# Side-chain changes in an antibody Fv designed against a Citrobacter freundii phage-like protein

Target, a phage-like protein from Citrobacter freundii: MPELLRELKWSPDGCIVESIPAGVYSDGELPARAEKIATELGIIQFDGGDVHVAAEPTPEPEPPKTKREKTK

Starting Fv: VH: EVKLVESGGGLVQPGGSRKLSCAASGFTINDYFMAWVRQAPGKGPEWVAFILADIPVAYYADTVTGRFTISRENAKNTLYLEMSSLRSEDTAMYYCARVGLETDDIRVFPYWGQGTSVTVSS VL: DVVMTQTPLSLPVSLGDQASISCRSSQSLLDRNGDNQLHWYLQKPGQSPKLLIYKASNRFSGVPDRFSGSGSGTDFTLKISRVEAEDLGVYFCSQGLRLPRTFGGGTKLEIK

The site centers on a target helix containing Thr39, Glu40 and Leu41, the following loop from Gly42 to Phe46, and a strand carrying Lys9. In the starting design, the heavy chain meets the strand and helix and reaches target Lys65, Thr66 and Arg68, while the light chain lies along the helix end and loop. All structures and binding outcomes here are computational predictions, with nothing measured.

Residues are numbered sequentially along each chain, not by an antibody scheme. Each variant is built on and compared with the parent, the best design so far.

## 1. Heavy-chain Y59G

Y59G amounts to a large downgrade in predicted binding. In the parent, heavy-chain Tyr59 in CDR-H2 hydrogen-bonds to the backbone of target Lys9 and rests against target Leu41, linking strand and helix. Glycine has no side chain for either role, which may be why the variant cannot be placed reliably on the target. The parent is kept.

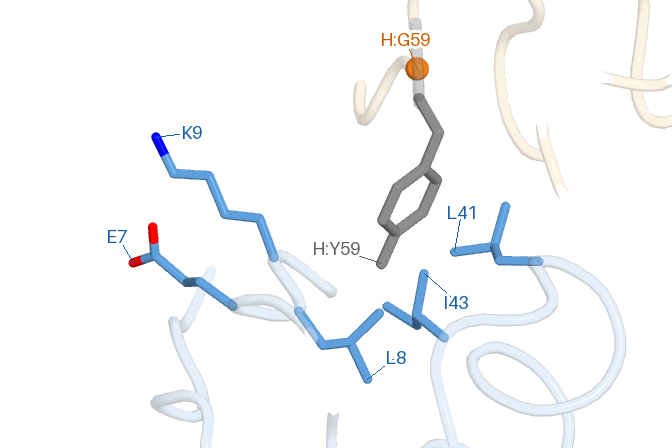
Heavy-chain Y59G, with the old residue in gray, the new in orange, and target Glu7, Leu8, Lys9, Leu41 and Ile43 in blue. Only one of the repeated predictions is pictured each time, with dashes for its possible hydrogen bonds; a bond that most other predictions lack is treated as absent in the text.

## 2. Heavy-chain D105W

In brief, D105W seems neutral for predicted binding. Heavy-chain Asp105 in CDR-H3 only grazes target Lys65. The pose shifts, but tryptophan finds no lasting partner, so its large ring apparently adds no useful packing. The change is dropped.

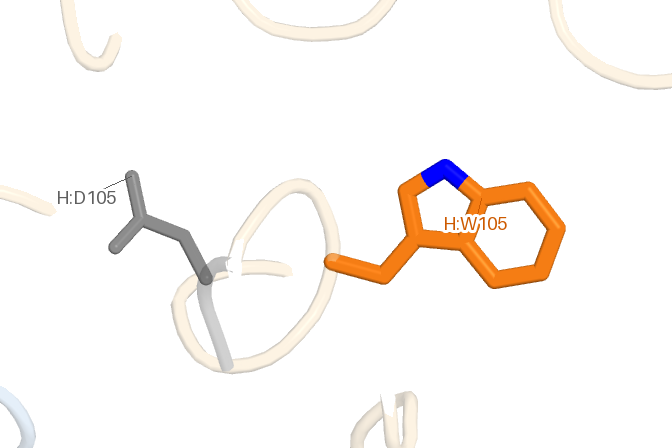
Heavy-chain D105W, with the old binder overlaid on the new pose and no target residue close enough to draw.

## 3. Heavy-chain D54E with light-chain R32K and L97P

What D54E, R32K and L97P together do to predicted binding is weaken it. In CDR-L1, light-chain Lys32 retains the arginine's packing against target Phe46 and adds a salt bridge to target Glu35. Before and after, heavy-chain position 54 has no stable contact and light-chain position 97 just brushes target Gly42. The Fv moves, bringing heavy-chain Arg107 against target Glu40. These gains do not explain the decline, and no single change can be blamed. The parent stands.

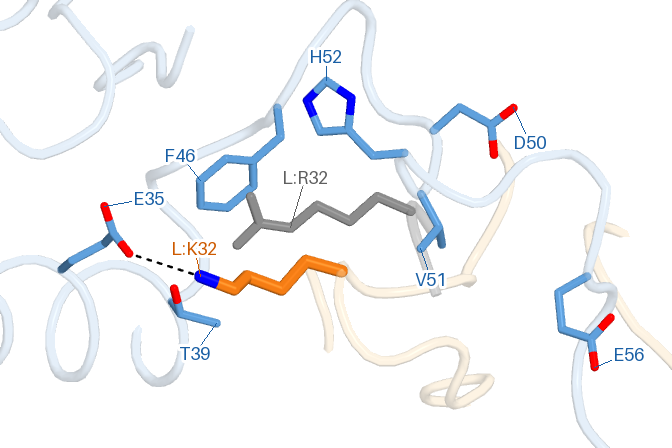
Light-chain R32K among target residues including Glu35, Thr39, Phe46 and Asp50.

## 4. Light-chain R32S

R32S can be regarded as neutral for modelled binding. Light-chain Arg32 lies against target Phe46, whereas the short serine, in an altered pose, only skims target Asp50. The packing at this position therefore appears dispensable. The parent keeps its arginine.

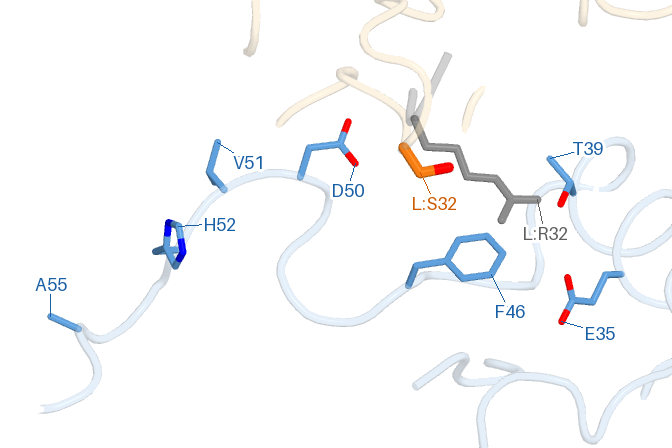
Light-chain R32S among target residues including Glu35, Phe46 and Asp50.

## 5. Heavy-chain P56D

In short, P56D seems to help predicted binding. Neither proline nor aspartate at this CDR-H2 position holds a target contact. As the pose adjusts, light-chain Arg98 gains packing against target Leu5 and heavy-chain Ile55 leaves target Trp10. The benefit is probably indirect, perhaps because removing proline's backbone constraint lets the loop settle differently. This variant becomes the parent.

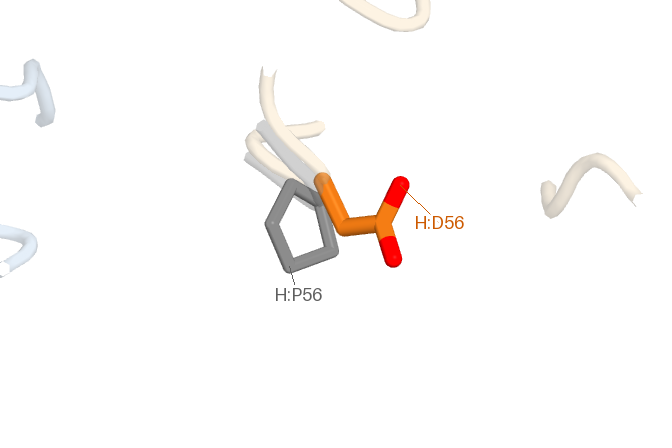
Heavy-chain P56D, with no target residue near enough to show.

## 6. Heavy-chain D104Q

The effect of D104Q on computed binding is to leave it about the same. Heavy-chain Asp104 in CDR-H3 forms a salt bridge with target Lys36 but also sits near the like-charged target Glu40. Uncharged glutamine, in a shifted pose, only grazes that glutamate. Losing an attraction and a repulsion together may cancel out. The change is not retained.

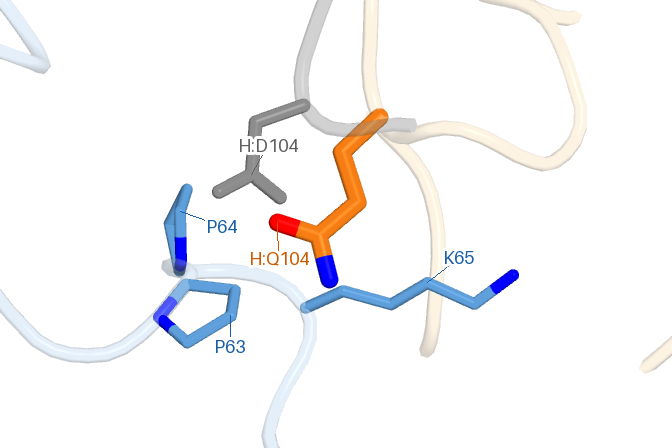
Heavy-chain D104Q with target Pro63, Pro64 and Lys65, the old binder overlaid on the new pose.

## 7. Heavy-chain G100L with light-chain D31R and R101Y

G100L, D31R and R101Y together represent a large downgrade in predicted binding. In the parent, light-chain Arg101 in CDR-L3 hydrogen-bonds to the backbone of target Glu40 and Leu41. Light-chain Asp31 lightly touches target Asp50, and heavy-chain Gly100 has no stable contact. The variant gives no trustworthy pose. Losing the arginine's hydrogen bonds is a plausible cause, though this variant cannot separate the changes. All three are discarded.

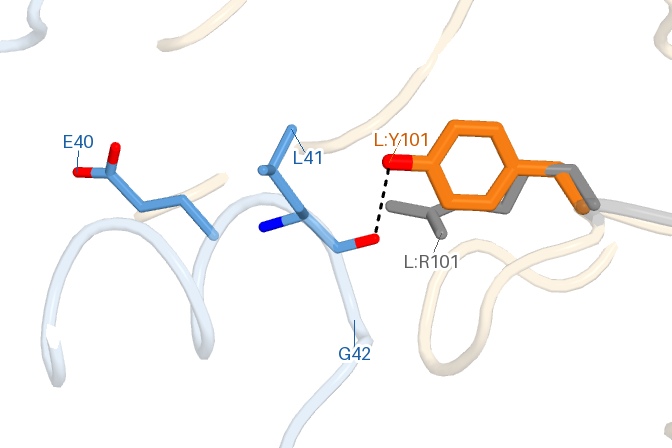
Light-chain R101Y with target Glu40, Leu41 and Gly42.

## 8. Heavy-chain E102D

Overall, E102D appears neutral for predicted binding. Heavy-chain Glu102 in CDR-H3 pairs with target Arg68 in the starting design but has no persistent contact in the current parent. The shorter aspartate keeps the charge and, with the pose shifted, just reaches target Thr66. Little seems at stake here, and the parent stays.

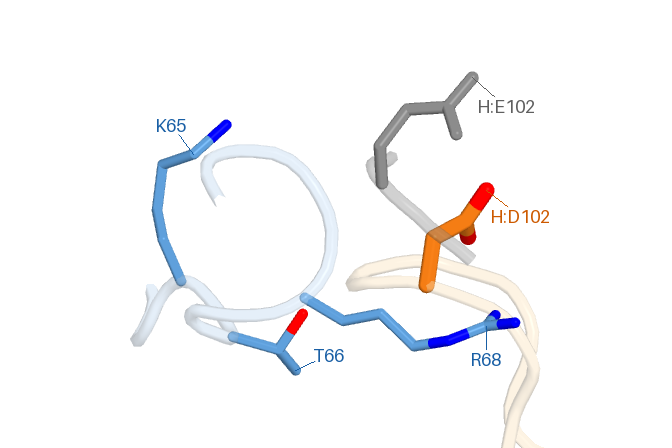
Heavy-chain E102D with target Lys65, Thr66 and Arg68.

## 9. Heavy-chain D31S and Y59W with light-chain L97D

What D31S, Y59W and L97D jointly do to modelled binding is weaken it greatly. Heavy-chain Trp59 spreads across target Glu7, Leu8, Leu41 and Ile43 but lacks tyrosine's hydrogen bond to target Lys9. Heavy-chain position 31 loses faint contact with target Glu69 and Lys70, while light-chain position 97 still brushes target Gly42. The pose moves, and light-chain Leu99 leaves target Arg6. Broader packing may be a poor substitute for the hydrogen bond, although the tryptophan is not tested alone. The parent is kept.

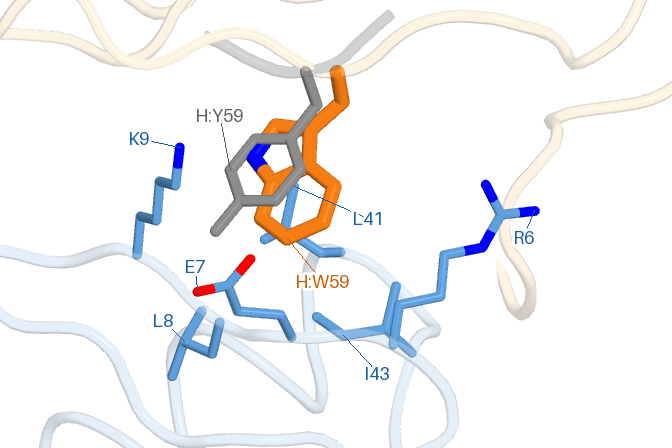
Heavy-chain Y59W with target Arg6, Glu7, Leu8, Lys9, Leu41 and Ile43.

## 10. Heavy-chain Y59I

Y59I counts as a large downgrade in predicted binding. Isoleucine preserves the contact with target Leu41, but its side chain cannot hydrogen-bond to the backbone of target Lys9. The Fv shifts, and light-chain Arg98 loses target Leu5. Glycine, tryptophan and isoleucine all lack tyrosine's hydroxyl, suggesting that this position needs a precisely placed polar group as well as hydrophobic bulk. Tyrosine stays.

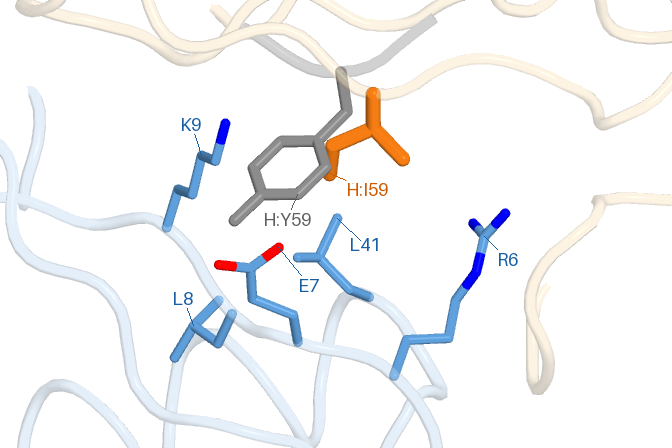
Heavy-chain Y59I with target Arg6, Glu7, Leu8, Lys9 and Leu41.

## 11. Light-chain R101T

In brief, R101T seems to hurt predicted binding severely. Light-chain Arg101 bonds to the backbone of target Glu40 and Leu41 at the helix end, where exposed carbonyls generally suit a positively charged donor. The much shorter threonine holds no contact.

In the rearranged pose, heavy-chain Arg107 bonds to the backbone of target Glu40, while heavy-chain Asp105 presses its like charge against that residue and heavy-chain Ile106 leaves it. Light-chain Arg98 also loses target Leu5. The new hydrogen bond apparently cannot compensate, and the parent stands.

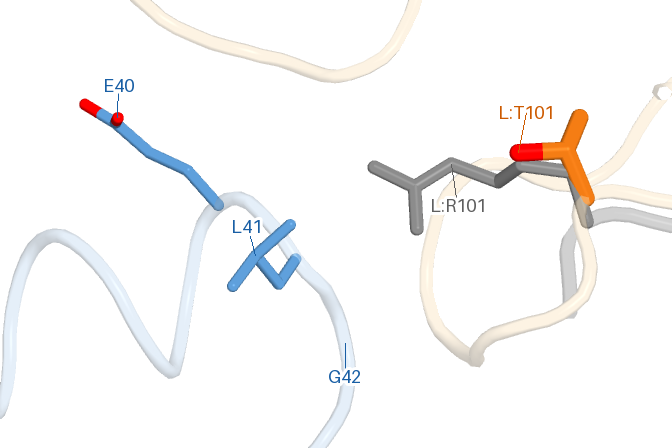
Light-chain R101T with target Glu40, Leu41 and Gly42.

## 12. Light-chain D31R

The effect of D31R on computed binding is to weaken it. Light-chain Asp31 in CDR-L1 makes glancing contact with target Asp50. Arginine, in a shifted pose, is similarly marginal against target Thr39 and Asp50. A positive charge near an aspartate looks favorable, so the contacts do not explain the loss. The change is dropped.

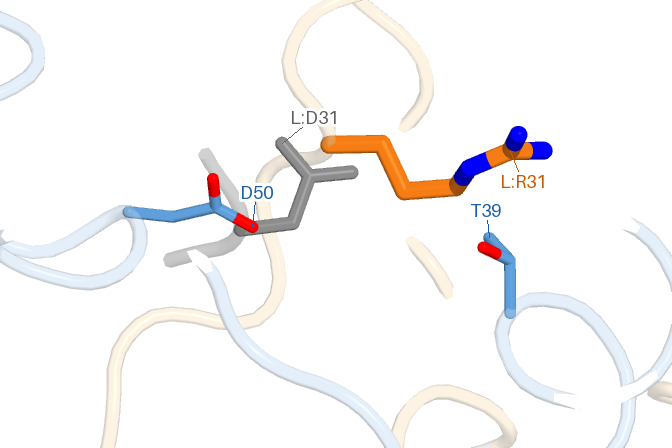
Light-chain D31R with target Thr39 and Asp50.

## 13. Heavy-chain F33W

F33W can be regarded as an upgrade to predicted binding. Heavy-chain Phe33 in CDR-H1 sits against target Leu41, and tryptophan keeps that contact while extending to target Ile37, one helical turn away. Light-chain Leu99 also gains contact with target Leu41. The larger ring probably covers the helix's hydrophobic face more fully. This variant becomes the parent.

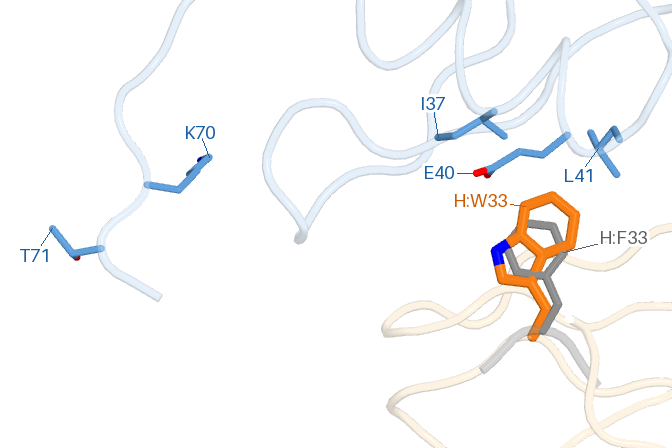
Heavy-chain F33W with target Ile37, Glu40, Leu41, Lys70 and Thr71.

## 14. Heavy-chain R107Y with light-chain R32S and N33D

Taken together, R107Y, R32S and N33D seem to hurt predicted binding greatly. In this parent, heavy-chain Arg107 in CDR-H3 hydrogen-bonds to the backbone of target Thr39, whereas tyrosine leans on target Glu40 instead. Light-chain Ser32 loses the arginine's salt bridge to target Glu35 and packing against target Phe46. Light-chain position 33 has no stable contact either way.

The pose shifts, separating heavy-chain Trp33 from target Ile37. R32S alone is neutral in variant 4, which casts suspicion on R107Y, but that earlier parent has no such salt bridge to lose. The variant is discarded.

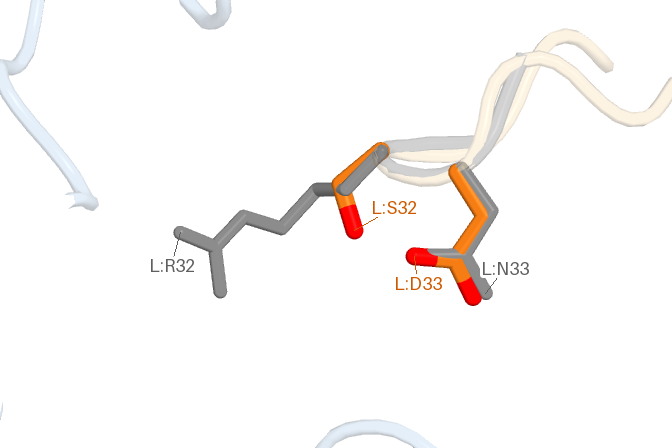
Light-chain R32S and N33D, with the old binder overlaid on the new pose and no target residue close enough to draw.

## 15. Heavy-chain L101G and I106P with light-chain N33D

What L101G, I106P and N33D together do to predicted binding is strengthen it. Heavy-chain Ile106 has no lasting contact in this parent, whereas proline nestles against target Glu40. Heavy-chain position 101 and light-chain position 33 hold no contact before or after. Heavy-chain Arg107 gives up its bond to target Thr39, and light-chain Leu99 its contact with target Leu41. Flexible glycine and rigid proline may reshape CDR-H3 favorably, but the credit cannot be divided. All three changes are carried forward.

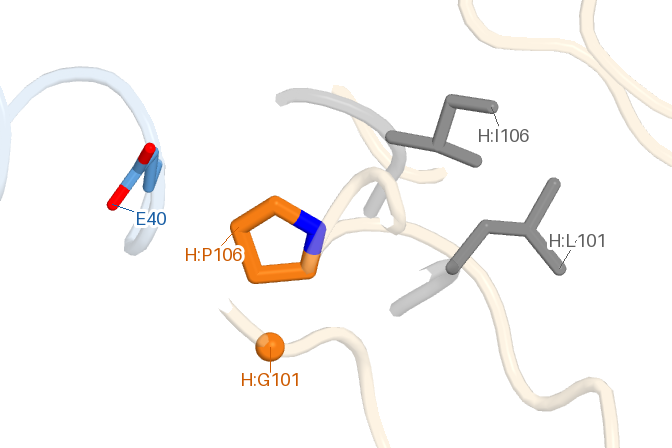
Heavy-chain I106P and L101G with target Glu40, the old binder overlaid on the new pose.

## Final design and target preferences

Variant 15 is the best design, with far better predicted binding than the start and a confidently modelled interface. It carries heavy-chain F33W, P56D, L101G and I106P, plus light-chain N33D.

Final Fv: VH: EVKLVESGGGLVQPGGSRKLSCAASGFTINDYWMAWVRQAPGKGPEWVAFILADIDVAYYADTVTGRFTISRENAKNTLYLEMSSLRSEDTAMYYCARVGGETDDPRVFPYWGQGTSVTVSS VL: DVVMTQTPLSLPVSLGDQASISCRSSQSLLDRDGDNQLHWYLQKPGQSPKLLIYKASNRFSGVPDRFSGSGSGTDFTLKISRVEAEDLGVYFCSQGLRLPRTFGGGTKLEIK

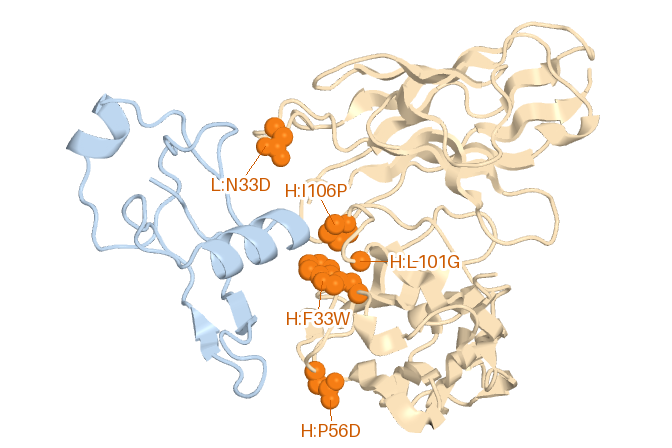
The final complex, with the target pale blue, the binder pale orange and side chains that differ from the start as orange spheres.

The predictions favor a binder that hydrogen-bonds to the target's backbone and packs around target Leu41. The clearest requirements are heavy-chain Tyr59, an aromatic ring with a hydroxyl for target Lys9, and light-chain Arg101, a long, positive donor for the helix end. Light-chain Arg98 and Leu99 bond to the backbone of target Ile44 and Gly42, and the hydrophobic heavy-chain Ile55 and Val57 cover target Val17, though none of these four is varied.

Against the helix, the predictions prefer tryptophan to phenylalanine at heavy-chain position 33, which finally contacts target Glu40 and Leu41. They also favor heavy-chain Asp56 and, with its accompanying changes, heavy-chain Pro106. They argue against replacing heavy-chain Tyr59 or light-chain Arg101, placing arginine at light-chain position 31, and removing heavy-chain Arg107 and light-chain Arg32 together.